Q: The target is an SMI1/KNR4 family protein from Bacillus, with this sequence: MLVEDMILNYFRKYQDEDSVIYGTLTDEEVSYIERELNVKLPDSYKWYIKQFGTGGILGIWIEGGSPGEIEESTVIETTRTFQEQGLPDGYVVIVNHGPYLMVLDTNQMKDGECPVLNWSPYEDNTIYAKDHFFEYLLCEIIEGIDSFAE

The starting minibinder is: SREELRKRYEKLMRRFFYRQTFAANLYQFVKRKGGEKDFKPLPIYPPEQVTEEHLEEFKRFLEEEDDELVKSHLRLLVEAAEDLLEARRKLNQ

The two are predicted to dock like this:
Amino acid sequence: MLVEDMILNYFRKYQDEDSVIYGTLTDEEVSYIERELNVKLPDSYKWYIKQFGTGGILGIWIEGGSPGEIEESTVIETTRTFQEQGLPDGYVVIVNHGPYLMVLDTNQMKDGECPVLNWSPYEDNTIYAKDHFFEYLLCEIIEGIDSFAE
Amino acid sequence: SREELRKRYEKLMRRFFYRQTFAANLYQFVKRKGGEKDFKPLPIYPPEQVTEEHLEEFKRFLEEEDDELVKSHLRLLVEAAEDLLEARRKLNQ
């Protein structure tokens, strides 16, 4: 079973009235995000935002694109906000937890994928999290399922 | 029973963490989409540091919010904070 199919199955099973899923992005909209951030995004993250835009399920909020309002995409706005606070060039903010962020390090692209790191504007110690966005997302989905069970 | 209380407390800390993250991001997204530039951000607290005062603060945000989707998530956040504080009280007894 492809990882994409696993993610789609989780979304189908756990999406409810509290989920926020903004809809699909076109290839042109994804390219706009890449140009505005001056990066090449990993294939896994591009697939995700093409399917879902921004937001997610199970308390998971992934910064992404706003279909029809692509210039105001959450991933662009959040990444630029933290660039003003020292976020390195090539880092893309995909989750904002407040005190720390989950970011894609596009400077480490290999075979169309790059790692997910834990970065904070308050500490000079970036922490490795996962080698691949899908690996990160699946772990978050499993943790979310466990956290909201019964 | 003590182990059960600790496991419950740890689970509710994680649930609160997810509710808070989602509510804060949704709140900011909705406010910006509505053209508001000088809104108060929703405060974010480590789950282990949440207090009754923080719970009351979340309730004030809920009371002042007009957007129904954001209100729904603020309600979930308030409930998660209430459950977390109750679990902490039981664990500390």

A: The structures and binding outcomes here are all computer predictions, not measurements.

Q: What is the net effect on binding of changing the binder's tyrosine 18 to arginine, asparagine 25 to tyrosine and isoleucine 44 to tryptophan?

A: A predicted net loss, so the starting design stays. Arg18 forms a salt bridge with target Glu140, Tyr25 adds a hydrogen bond to target Glu63, and Trp44 meets target Pro99 instead of Gly98. Meanwhile, binder Thr21 loses its hold on target His97. This step alone cannot assign blame.

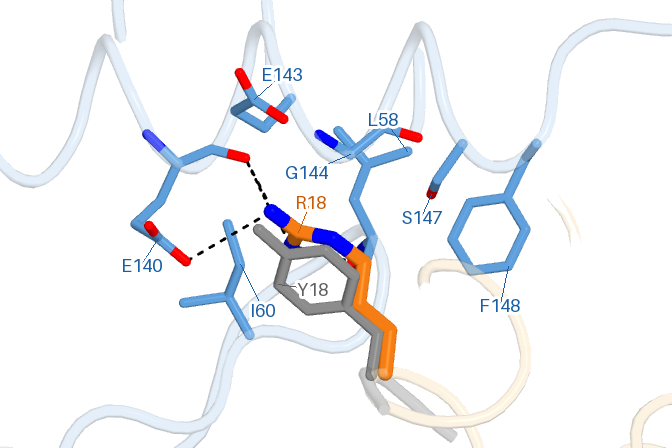
Tyrosine 18 to arginine, with the old side chain gray, the new one orange, and target residues including Leu58, Glu140 and Phe148 blue. Only one of the repeated predictions is pictured each time, with dashes for its possible hydrogen bonds; the description keeps to bonds found in a majority of the models.

Q: Would tyrosine 18 to arginine alone make the design bind any differently?

A: Yes, more strongly in the prediction, and it is carried forward. On the binder's first helix, Tyr18 hydrogen bonds to target Glu140. Arg18 makes a salt bridge there and hydrogen bonds to the backbone of target Leu58 and Glu140, still lying against Glu143 and Phe148. A long, positive side chain seems to suit this acidic patch. The earlier loss therefore appears to involve one or both of the other mutations.

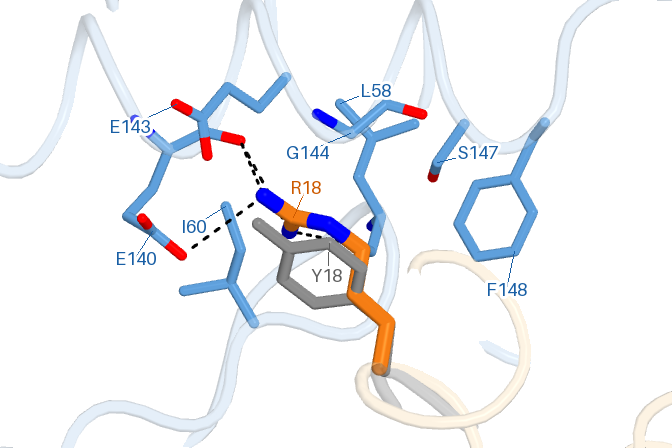
Tyrosine 18 to arginine beside target Leu58, Glu140, Glu143 and Phe148.

Q: What's the binding outcome of lysine 11 to phenylalanine?

A: A predicted reduction from the best design so far. Lys11, earlier on that helix, hydrogen bonds to the backbone of target Ala149 and Glu150. Phenylalanine rests against target Asp146 and Ser147 but cannot donate such bonds, which probably explains the loss.

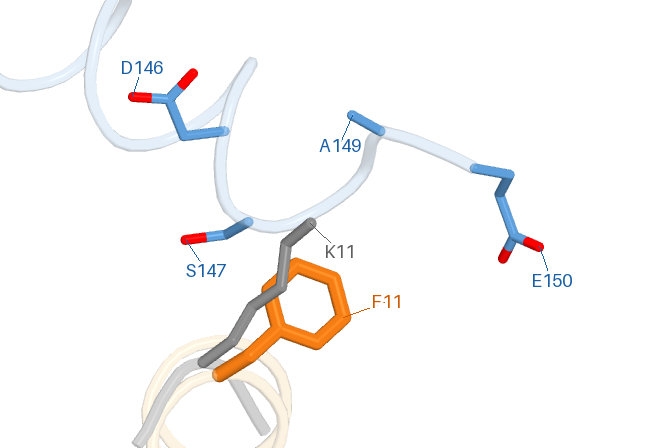
Lysine 11 to phenylalanine near target Asp146, Ser147, Ala149 and Glu150.

Q: Is binding gained or reduced with phenylalanine 22 to glycine?

A: Reduced, as modelled. Phe22 reaches from the first helix to nestle among target Val20, Gly59, Ile60 and Trp61. Glycine only grazes Gly59, presumably leaving that hydrophobic surface uncovered, and it may also loosen the helix.

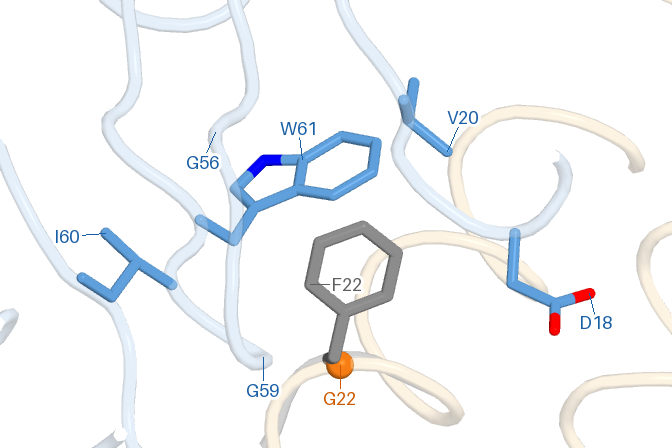
Phenylalanine 22 to glycine among target Val20, Gly59, Ile60 and Trp61.

Q: What is the net effect of changing arginine 15 to glutamate in the best design so far?

A: A large net loss in predicted binding. Arg15, also on the first helix, hydrogen bonds to the backbone of target Ser147 and Ala149 and leans on Phe148. Glutamate keeps only the Phe148 contact, and its charge is probably unwelcome near the target's acidic end. Binder Arg14 also loses its salt bridge to target Asp146, and new contacts from binder Lys11 and Ile44 do not compensate.

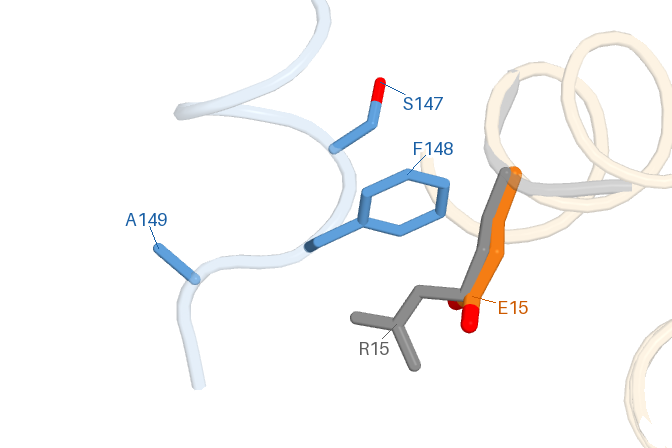
Arginine 15 to glutamate beside target Ser147, Phe148 and Ala149.

Q: Would arginine 18 to threonine, threonine 21 to glutamine and leucine 26 to isoleucine change binding?

A: Yes, it is predicted to be far weaker. The variant cannot be placed reliably on the target, so its contacts are unknown. The original residues engage target Glu140, His97 and Trp61, respectively. Losing the Arg18 salt bridge plausibly contributes, but the mutations are not separated.

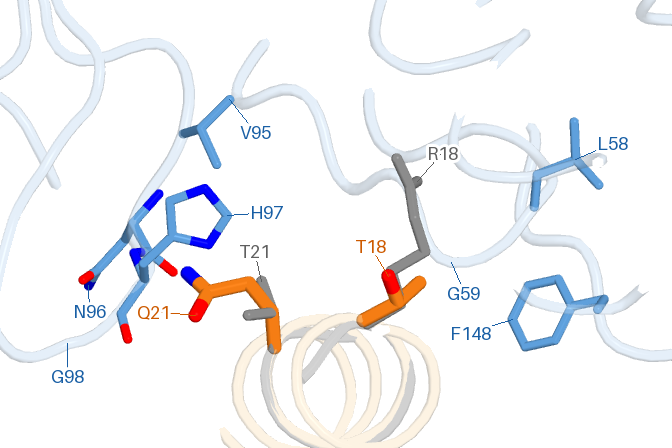
Arginine 18 to threonine and threonine 21 to glutamine, overlaid on the earlier design's pose, near target Leu58, His97 and Phe148.

Q: What's the binding outcome of arginine 18 to phenylalanine?

A: A computed reduction. The ring lies against target Gly59, Glu143, Gly144, Ser147 and Phe148, but gives up the Glu140 salt bridge and the backbone hydrogen bonds. With both tyrosine and phenylalanine trailing arginine, those polar interactions appear to be worth more here than aromatic packing.

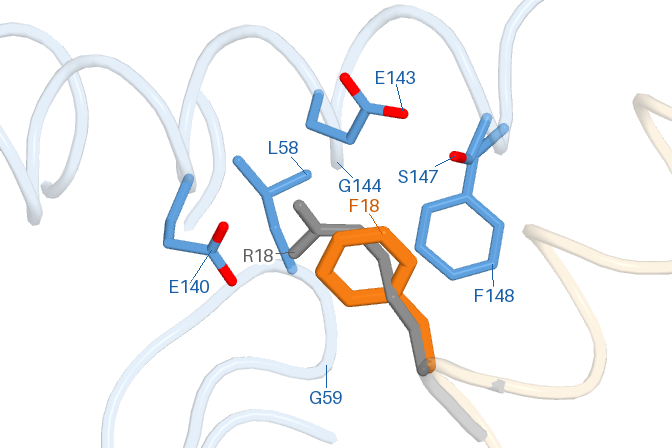
Arginine 18 to phenylalanine among target Gly59, Glu140, Glu143 and Phe148.

Q: Is binding gained or reduced with arginine 15 to phenylalanine?

A: Reduced, according to the prediction. Phe15 still touches target Phe148, but the hydrogen bonds to the Ser147 and Ala149 backbone disappear, and binder Arg18 no longer rests against target Glu143. Pairing aromatic rings apparently cannot replace those bonds.

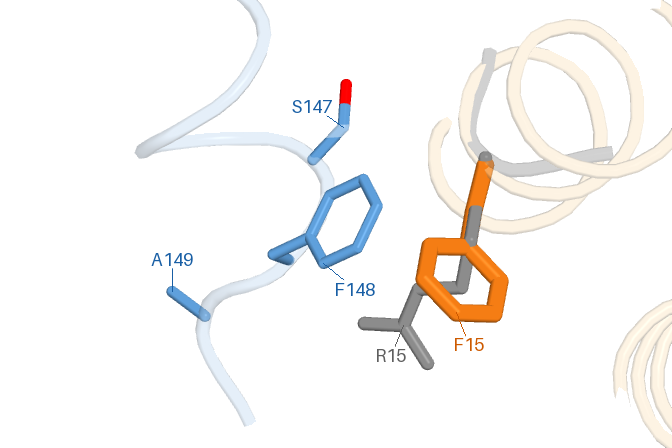
Arginine 15 to phenylalanine beside target Ser147, Phe148 and Ala149.

Q: What is the net effect of arginine 6 to lysine, glutamine 28 to leucine and histidine 73 to phenylalanine?

A: A net gain in predicted binding, and all three join Arg18 in the best design so far. On the third helix, His73 touches target Asp18 and hydrogen bonds to its backbone, whereas Phe73 spreads across Asp18, Ser19 and Val20. Binder Ser72 loses its hydrogen bond to target Asp18, but binder Arg19 gains a salt bridge there, and binder Phe22 reaches target Ser19. Positions 6 and 28 make no lasting target contact before or after. Broader packing by Phe73 is a plausible cause, though no variant isolates it.

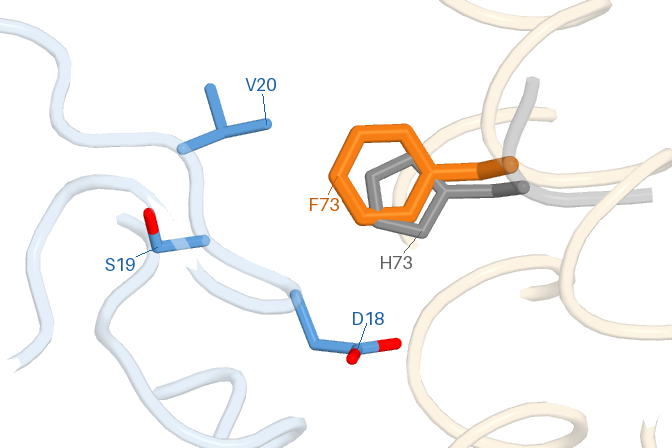
Histidine 73 to phenylalanine beside target Asp18, Ser19 and Val20.

Q: Would arginine 15 to threonine make this design bind any differently?

A: Yes, more weakly, as modelled. Threonine keeps the backbone hydrogen bond to target Ser147 and the contact with Phe148, but loses the bond to Ala149. It seems too short to span the stretch that arginine covers.

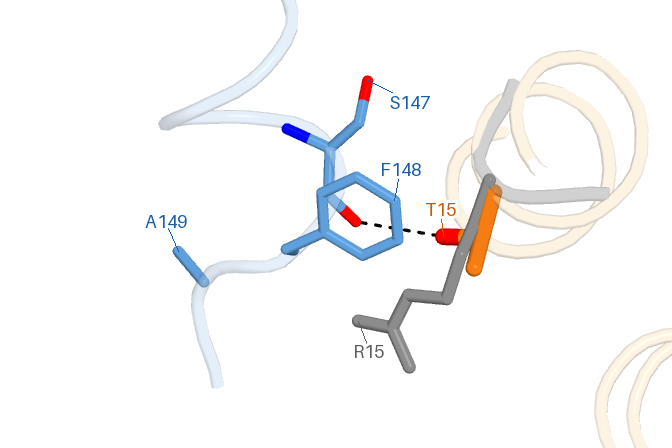
Arginine 15 to threonine near target Ser147, Phe148 and Ala149.

Q: What's the binding outcome of threonine 21 to glutamate, phenylalanine 29 to histidine and lysine 33 to arginine?

A: No meaningful shift is predicted, so these first-helix mutations are not kept. Glu21 preserves the hydrogen bond to target His97, and Arg33 the salt bridge to target Glu69. His29 stays against target Trp61 and Thr74, exchanging contact with Tyr22 for hydrogen bonds to Glu63 and Glu77. Gains and losses may roughly cancel.

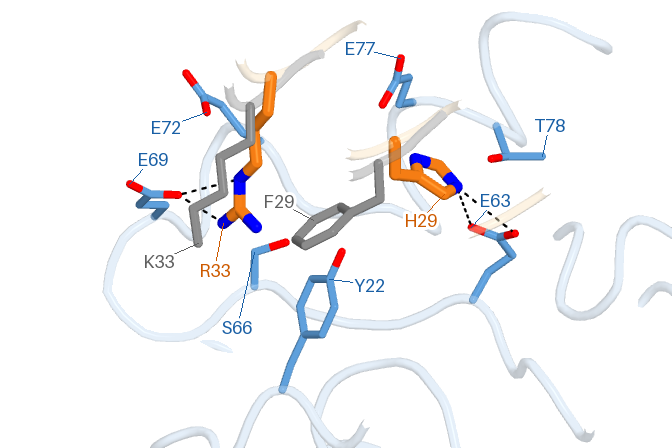
Phenylalanine 29 to histidine and lysine 33 to arginine near target Tyr22, Glu63, Glu69 and Glu77.

Q: Is binding gained or reduced with phenylalanine 22 to aspartate?

A: Greatly reduced in the prediction, with no trustworthy bound arrangement to inspect. Aspartate would put a charge where the ring covers target Val20, Ile60 and Trp61, close to the acidic Asp18. Together with the glycine result, this suggests that the site needs hydrophobic bulk.

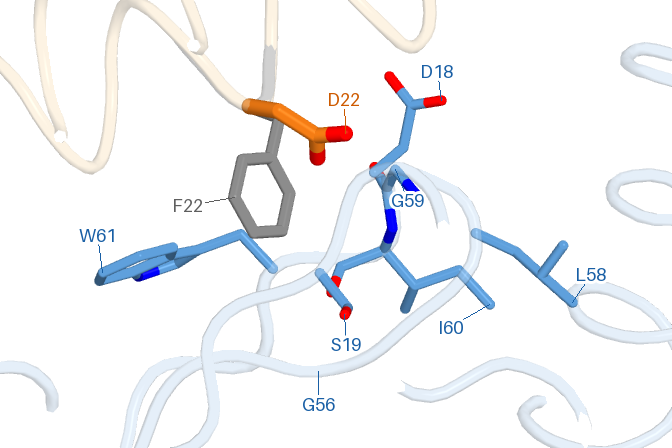
Phenylalanine 22 to aspartate, overlaid on the earlier design's pose, near target Asp18, Gly59, Ile60 and Trp61.

Q: What is the net effect of phenylalanine 17 to aspartate, phenylalanine 29 to arginine and lysine 90 to arginine?

A: A large net loss in computed binding. Phe17 lies against target His97 and Tyr100, while Asp17 makes no stable contact, and binder Thr21 loses its hydrogen bond to His97. Arg29 leaves target Tyr22 but forms salt bridges with Glu63 and Glu77. Position 90, on the third helix, stays off the interface. Uncovering the target's His97 patch may be the main cost, but that mutation is not tried alone.

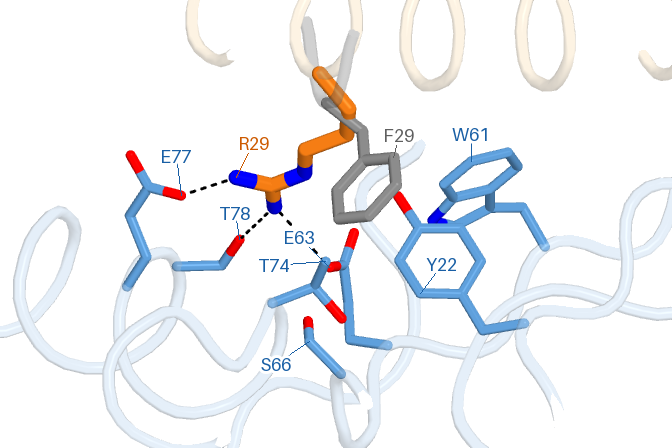
Phenylalanine 29 to arginine among target Tyr22, Trp61, Glu63 and Glu77.

Q: Would arginine 14 to lysine, arginine 15 to phenylalanine and leucine 76 to tyrosine change binding?

A: Yes, it is expected to weaken. Arg14 forms salt bridges with target Glu143 and Asp146, whereas Lys14, despite its matching charge, only brushes Ser147. Phe15 again lacks the backbone hydrogen bonds, and either residue at position 76 just skims target Asp18. Since Phe15 alone is unfavorable in an earlier step, the cost of Lys14 remains uncertain.

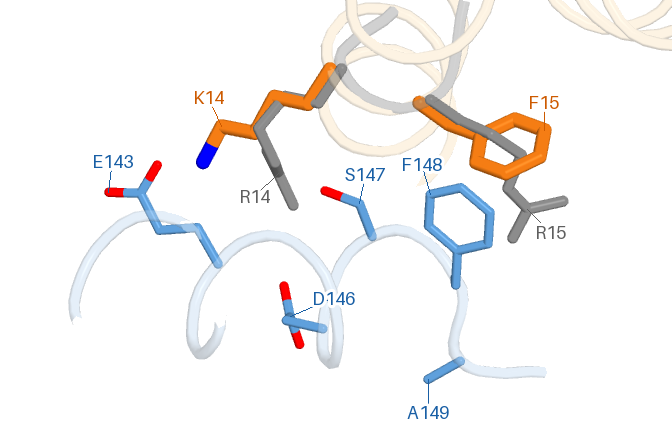
Arginine 15 to phenylalanine and arginine 14 to lysine near target Glu143, Asp146, Ser147 and Phe148.

Q: What's the binding outcome of phenylalanine 29 to histidine, valine 30 to isoleucine and lysine 33 to arginine?

A: No meaningful shift in the prediction, so the best design so far stands. His29 again trades target Tyr22 for hydrogen bonds to Glu63 and Glu77, and Arg33 keeps the bridge to target Glu69. Ile30 gives up only a faint contact with target Tyr22. The exchange again looks about even.

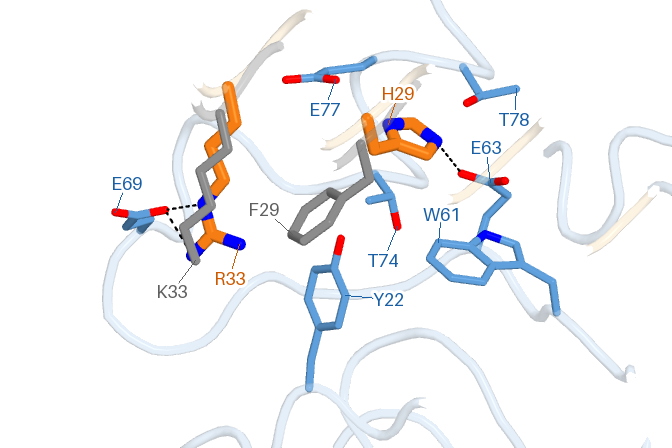
Phenylalanine 29 to histidine and lysine 33 to arginine beside target Trp61, Glu63, Glu69 and Glu77.

Q: Is binding gained or reduced with glycine 34 to lysine?

A: Neither; predicted binding is essentially unchanged, and the mutation is not kept. Late in the first helix, neither residue holds on to the target. Binder Leu76 gains contact with target Glu17 and binder Thr21 loses its hydrogen bond to target His97, with no evident net effect.

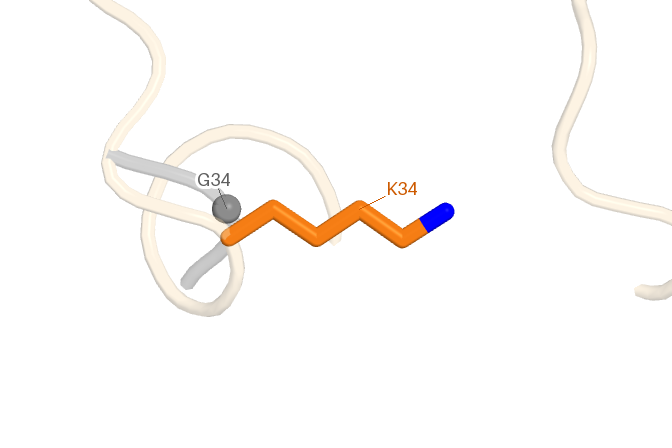
Glycine 34 to lysine, with no target residue close enough to draw.

Q: Which design is best overall?

A: The one combining tyrosine 18 to arginine with arginine 6 to lysine, glutamine 28 to leucine and histidine 73 to phenylalanine. It is predicted to bind far better than the start, and its interface is modelled with confidence.

Its sequence is: SREELKKRYEKLMRRFFRRQTFAANLYLFVKRKGGEKDFKPLPIYPPEQVTEEHLEEFKRFLEEEDDELVKSFLRLLVEAAEDLLEARRKLNQ

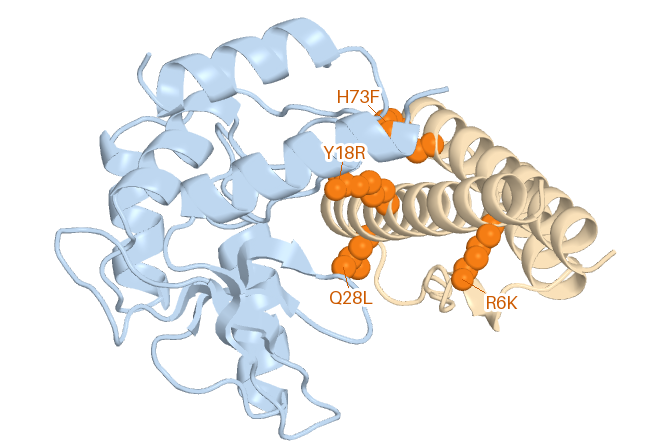
The whole final complex, with the target pale blue, the binder pale orange and the side chains that differ from the start as orange spheres.

Q: What does this target want from a binder?

A: The predictions favor long, positive hydrogen bond donors facing the target's acidic end, from Glu140 to Glu150. Binder Arg18 and Arg14 supply salt bridges, Arg15 grips the backbone, and lysine does better than phenylalanine at position 11.

They also favor hydrophobic cover alongside: binder Phe22 and Leu26 over target Val20 and Trp61, and, on evidence from combined mutations, binder Phe17 against target His97 and Tyr100 and binder Phe73 across target Asp18 to Val20. Binder positions 29 and 33 are more forgiving, accepting histidine and arginine together.

The predictions argue against aromatic replacements at binder positions 11, 15 and 18, and against shortening 15 or 22. Among single mutations, the ones most worth avoiding put a negative charge at position 15 or 22.